Q: How does a small protein grip a surface where aromatic rings lie among acidic and basic side chains? Covering the rings sheds water, but any charge buried with them needs a partner. That is the problem at this site on Haemophilus glucose-6-phosphate 1-dehydrogenase.

The target is: MNSLMLNASACELFEIPFYQFAQLKKYCPADIPRIKADYKSHWERWKAINLAVSQLLGVPFAKPHIESWTNGWQVRAHFFAYFKYEYNQHSAAIFSVLLNRRRLRVCLDWHCYRADRSQINLNQYNQWWDELDFKRFGDFAVWRGDADEYGDFPILSNFSPALPELRDAQDYWCIGRTLEKPALADADPVAFIVDTIRALEPLYQRAHQI

The starting minibinder, 70 residues long, is: GKKELVDQIYALREKMTPKEAVDVIKAFHYHVLGVEEGEDDGDDNDDMEKNYTEEELEKLLAMHQEALAR

Predicted complex (target, then binder):
Amino acid sequence: MNSLMLNASACELFEIPFYQFAQLKKYCPADIPRIKADYKSHWERWKAINLAVSQLLGVPFAKPHIESWTNGWQVRAHFFAYFKYEYNQHSAAIFSVLLNRRRLRVCLDWHCYRADRSQINLNQYNQWWDELDFKRFGDFAVWRGDADEYGDFPILSNFSPALPELRDAQDYWCIGRTLEKPALADADPVAFIVDTIRALEPLYQRAHQI
Amino acid sequence: GKKELVDQIYALREKMTPKEAVDVIKAFHYHVLGVEEGEDDGDDNDDMEKNYTEEELEKLLAMHQEALAR
């Protein structure tokens, strides 16, 4: 049970002065073993949480992509995972799950790195907010794709009756929920992620409709 | 050789924010290698000379140079 819970320490993991191994070797070499051990320990918990979510979601969800805690050059400033339906494996539209120094967030998102090979394009993804029910999703957070990851996200009801227009052809909206750092210890993160993904499923499906 | 390329990449990366530095690696993996970044518990091999070919390191260096030029 405790291995599938989060608290402020999960956010505090990312509050380090240097993320790049070259910088750590230069400025803080004695800290490297501790930083790696802390990252591995917290990432194992992150992995276990996302695998538990996967088991509860079941069909038609594919196994999640759970990003590793490092790319060999640096430790990451957040943990990241995403979920898709099994038959949408080539879609850039995803359920994004991210933990950083400020919060856990779960959202419908556009994975721009895969956009050029995506089975749907950004215009199709953007359909998710056509005729959006502002009452049903009124307390969900919304943000543009290029929003500051650590920023304050407005809630949807603040924009009623419509989201502001897209600024350009690369612009898009994300919608989701967050658990801020002080609230993490009082929540079940597995349940939070599952419930948020289930709530967002109709919008994910709309993004994938012809 | 590889050692010199890795040293040059490290020097450029020190001039980047953590996000900028990760974005270059993601762009390399997705657009040059055609793969998603790894799902494994990484790090047990942070020796970049062993992780990449010389051609890959040359491309990575160029991509880091391009990122900083913006």

A: Structures and binding changes alike are computed here, not measured in a laboratory. Each design is made from the best so far, the baseline, and compared with it.

Q: What comes of changing the binder's glutamate 14 to tyrosine and aspartate 46 to leucine?

A: Glu14, in helix 1, rests against target Gln23, while loop residue Asp46 forms a salt bridge with target Lys36. The design ranks far lower and has no reliable pose. The lost charge pair may matter, but neither substitution is tested alone.

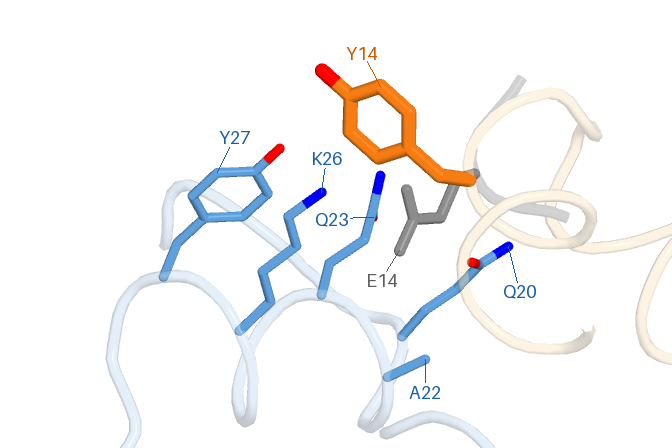
Glutamate 14 to tyrosine, old side chain gray and new orange, with target Gln20, Ala22, Gln23, Lys26 and Tyr27 in blue. Here and below, any dashes link polar atoms that lie close in one sampled model; some don't hold up in repeat predictions, and the text doesn't count them.

Q: And histidine 31 to leucine with glutamate 36 to leucine?

A: His31, in helix 2, grazes target Tyr113 and Asp116. In the loop, Glu36 lies against target His65 and Tyr82, hydrogen-bonds to that tyrosine and pairs with Arg114. The substitutions are predicted to diminish binding greatly. Placement becomes uncertain, perhaps because leucine cannot replace the glutamate's polar contacts, though either change could be responsible.

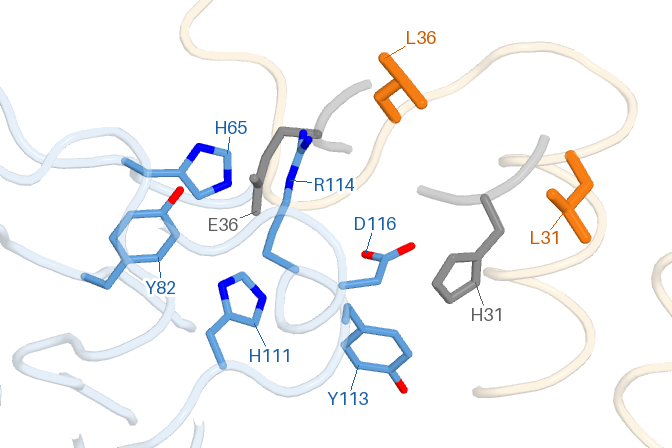
Histidine 31 to leucine and glutamate 36 to leucine, overlaid on the earlier pose near target His65, Tyr82, Tyr113 and Arg114.

Q: What about aspartate 23 to methionine and lysine 26 to asparagine?

A: Both sit in helix 2. Asp23 hydrogen-bonds to target Tyr113, and Lys26 touches that ring and pairs with target Glu67, close to the like-charged Arg76. This ranks far worse. No dependable pose emerges, and the missing salt bridge is one possible cause.

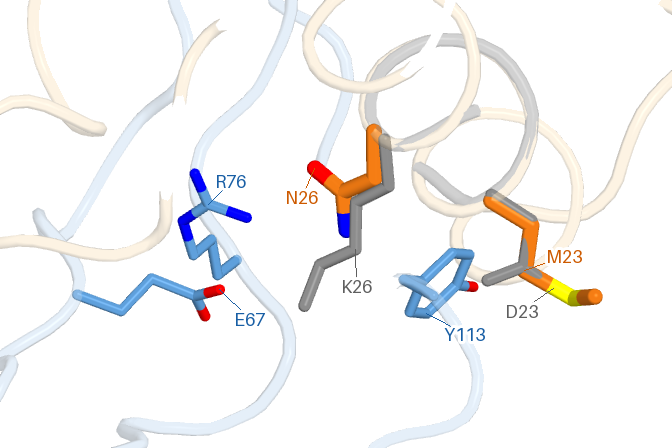
Aspartate 23 to methionine and lysine 26 to asparagine, overlaid on the earlier pose near target Glu67, Arg76 and Tyr113.

Q: How does glutamate 37 to alanine fare?

A: This loop glutamate forms a salt bridge with target Arg76 while sitting near target Glu67. Its removal is computed to be very unfavorable, leaving the complex poorly defined. The attraction to arginine probably outweighs the repulsion between the acids.

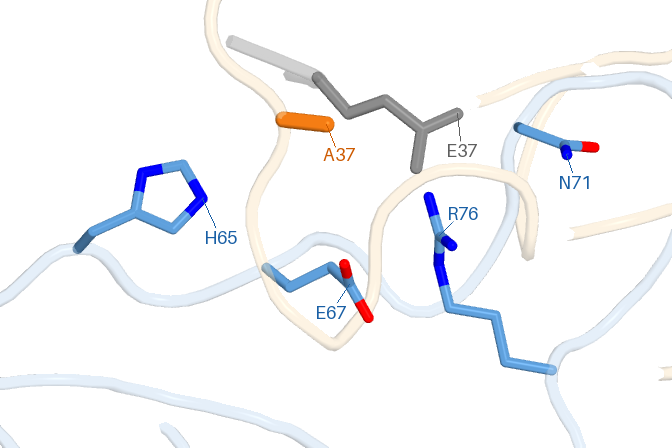
Glutamate 37 to alanine, overlaid on the earlier pose near target His65, Glu67, Asn71 and Arg76.

Q: And glutamate 37 to histidine?

A: The same bridge to target Arg76 is at stake, and the design ranks far lower, without a trustworthy pose. Histidine is polar but mostly neutral, so both replacements suggest that the negative charge matters here.

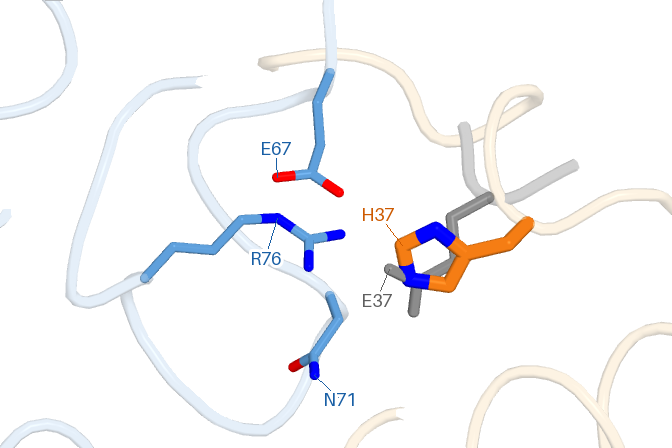
Glutamate 37 to histidine, with target Glu67, Asn71 and Arg76.

Q: What does tyrosine 52 to phenylalanine do?

A: From the loop, Tyr52 leans on target Trp73 and hydrogen-bonds to it. The substitution is predicted to diminish binding sharply. Only the hydroxyl is removed, which implicates that group, but the pose is too uncertain to show how.

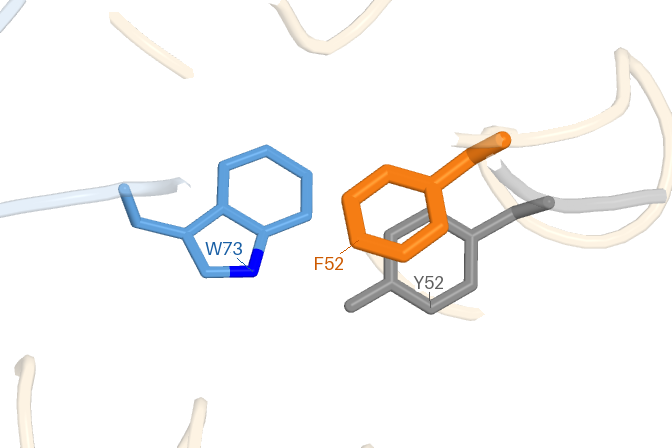
Tyrosine 52 to phenylalanine, with target Trp73.

Q: What about methionine 48 to proline?

A: Met48, also in the loop, covers target Gly72 and Trp73. This design ranks higher and becomes the baseline. Pro48 still touches Trp73, binder Val6 joins it there, and binder Tyr10 reaches target Gln20. Proline may stiffen the loop in a useful shape. Binder Tyr52 loses its hydrogen bond to Trp73, so that bond alone hardly explains the phenylalanine result.

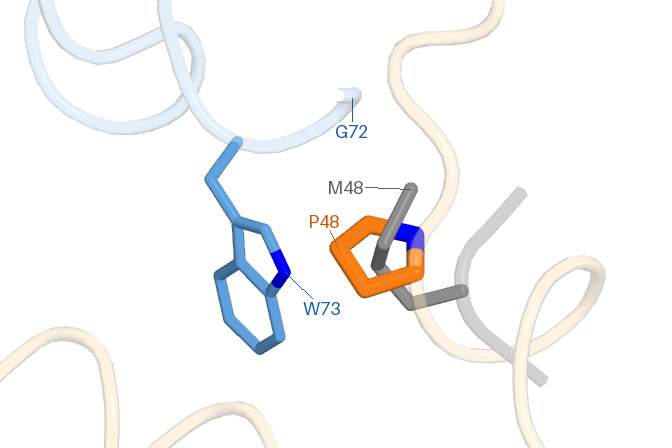
Methionine 48 to proline, with target Gly72 and Trp73.

Q: How does arginine 13 to lysine compare?

A: Arg13, in helix 1, lies along target Gln20 and Trp73 and hydrogen-bonds to Gln20 and Gln74. Lysine ranks far worse. It keeps the packing but loses those bonds, and binder Asp23 loses its bond to target Tyr113. Charge alone seems unable to replace arginine's flat array of hydrogen-bond donors.

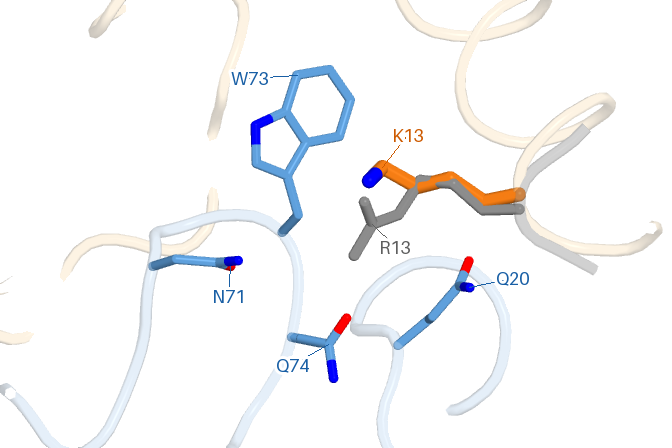
Arginine 13 to lysine, with target Gln20, Asn71, Trp73 and Gln74.

Q: And aspartate 44 to leucine with asparagine 45 to lysine?

A: In the loop, Asp44 touches target Trp69 and pairs with Lys40, while Asn45 brushes target Phe21 and Gly72. The ranking is essentially unchanged, so the baseline stays. Leu44 finds no lasting partner, and Lys45 only skims the surface. Binder Tyr30 and His31 gain contacts with target His111 and Tyr113, respectively, as binder Leu60 leaves target Trp73. The salt bridge appears dispensable, or its loss is offset.

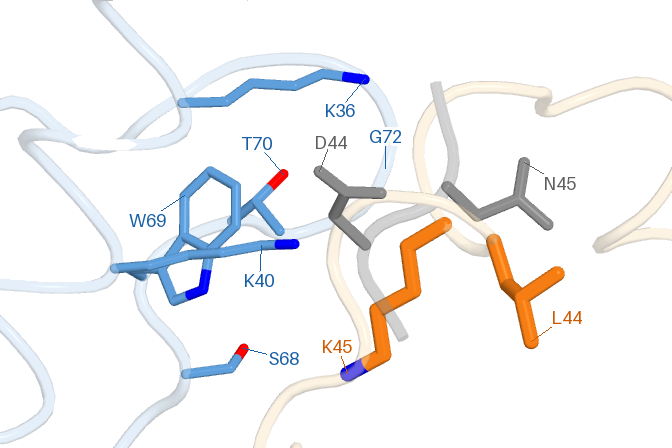
Aspartate 44 to leucine and asparagine 45 to lysine, with target Lys40, Ser68, Trp69, Thr70 and Gly72.

Q: What happens with tyrosine 10 to phenylalanine?

A: Tyr10, in helix 1, nestles against target Gln20, Ala22 and Trp73, and hydrogen-bonds to the tryptophan's backbone. The change is computed to be strongly unfavorable. No convincing pose remains, suggesting that the hydroxyl helps anchor the helix.

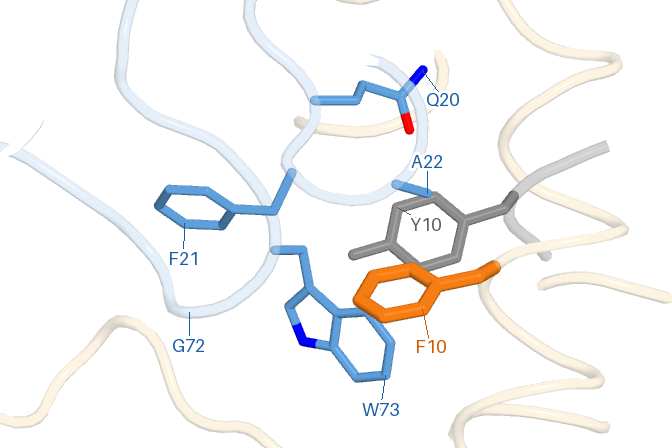
Tyrosine 10 to phenylalanine, with target Gln20, Ala22 and Trp73.

Q: And tyrosine 10 to leucine?

A: This replaces the packed ring as well as the bonded hydroxyl, and it ranks far lower. Leu10 touches target Ala22 and Trp73 but lacks the Gln20 contact and the backbone bond. Hydrophobic bulk alone appears insufficient.

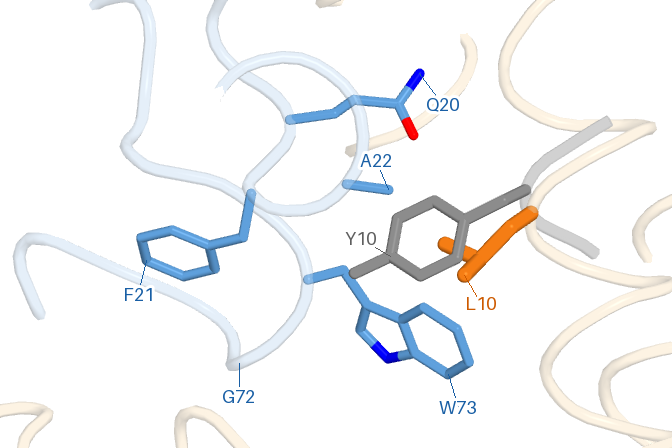
Tyrosine 10 to leucine, with target Gln20, Ala22 and Trp73.

Q: What of aspartate 23 to phenylalanine?

A: In this baseline, Asp23 both touches and hydrogen-bonds to target Tyr113. Phenylalanine is predicted to diminish binding greatly, with no settled pose. As in the design containing methionine here, a larger nonpolar group may fit poorly.

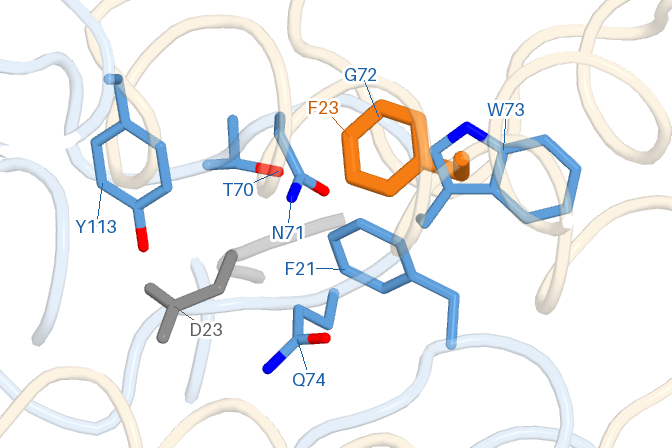
Aspartate 23 to phenylalanine, overlaid on the earlier pose with target Asn71, Trp73, Gln74 and Tyr113.

Q: How about isoleucine 25 to proline with glutamate 36 to threonine?

A: Ile25, in helix 2, contacts target Asn71 and Trp73, while Glu36 engages target His65, Tyr82 and Arg114. The design ranks far worse. Pro25 keeps its neighbors, but Thr36 scarcely reaches its own. Binder Tyr10, Pro18 and Val22 lose contacts, although Tyr30 and His31 gain some. Helix strain from proline and the lost salt bridge could both contribute.

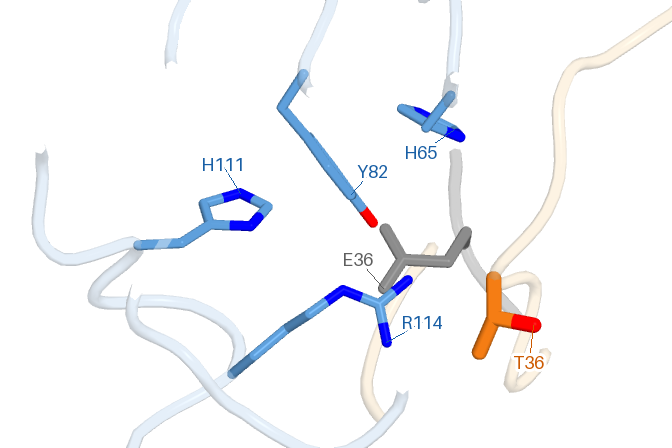
Glutamate 36 to threonine, with target His65, Tyr82, His111 and Arg114.

Q: And isoleucine 9 to phenylalanine with aspartate 44 to tryptophan?

A: Ile9, in helix 1, presses on target Trp73, and Asp44 meets target Lys40 and Trp69. The combination is computed to be highly unfavorable, and the binder cannot be placed with confidence. Since an earlier design tolerates losing Asp44, crowding by either new ring seems likelier than lost charge.

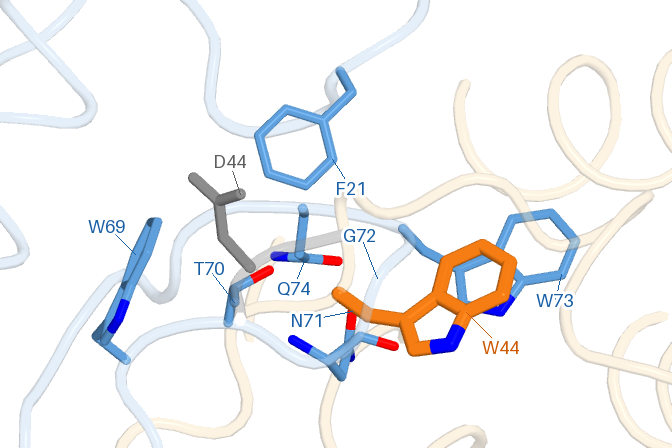
Aspartate 44 to tryptophan, overlaid on the earlier pose with target Phe21, Trp69 and Trp73.

Q: What about lysine 19 to asparagine with valine 22 to aspartate?

A: In helix 2, Lys19 just reaches target Glu149, and Val22 rests on target Gln74. The pair is predicted to boost binding and is carried forward. Asn19 hydrogen-bonds to target His78, Glu149 and Tyr150. Asp22 hydrogen-bonds to target Asn71 and forms a salt bridge with Arg76. Together these gains plausibly outweigh repulsion from target Glu67 and the loss of binder Arg13's backbone bond to Gln20 and binder Asp23's contacts with Tyr113. Neither substitution can take sole credit.

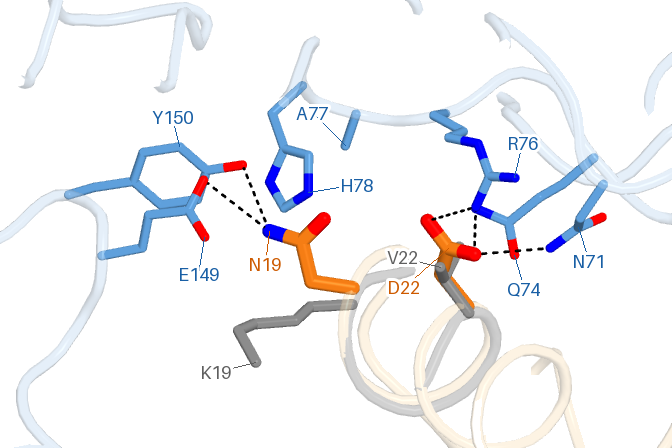
Lysine 19 to asparagine and valine 22 to aspartate, with target Asn71, Arg76, His78, Glu149 and Tyr150.

Q: Which design ranks best overall?

A: The one combining methionine 48 to proline, lysine 19 to asparagine and valine 22 to aspartate. It ranks far better than the start, and its interface is predicted with confidence.

Its sequence is: GKKELVDQIYALREKMTPNEADDVIKAFHYHVLGVEEGEDDGDDNDDPEKNYTEEELEKLLAMHQEALAR

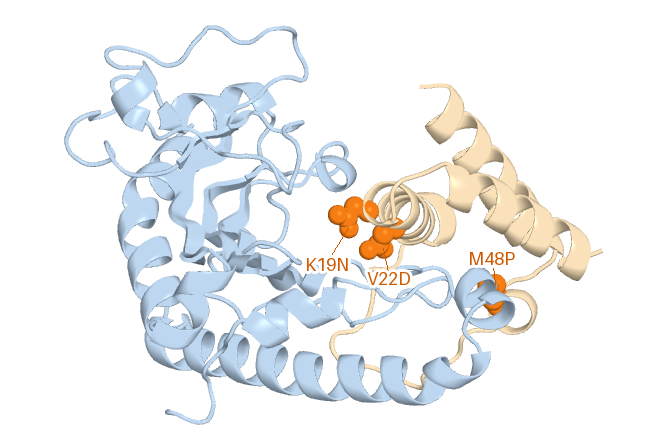
The whole final complex, target pale blue and binder pale orange, with side chains that differ from the start as orange spheres.

Q: So what does this target want from a binder?

A: The predictions favor a hydrophobic cradle around target Trp73, built from binder Val6, Ile9, Ile25, Pro48, Leu57 and Leu60. Around it they favor side chains that both pack and hydrogen-bond: tyrosines at binder positions 10 and 52, and arginine at 13.

On the charged surface, they favor matching partners: binder Asp22 and Glu37 for target Arg76, binder Glu36 for target Arg114, and binder Lys26 for target Glu67, with binder Asn19 bonding to target His78, Glu149 and Tyr150. Of these, only Glu37 is tested alone.

They disfavor removing those tyrosine hydroxyls, using lysine at 13, neutralizing 37 or placing a large nonpolar group at 23. Paired substitutions also caution against proline within helix 2 and bulky rings at 9 or 44, although loop positions 44 and 45 tolerate some change.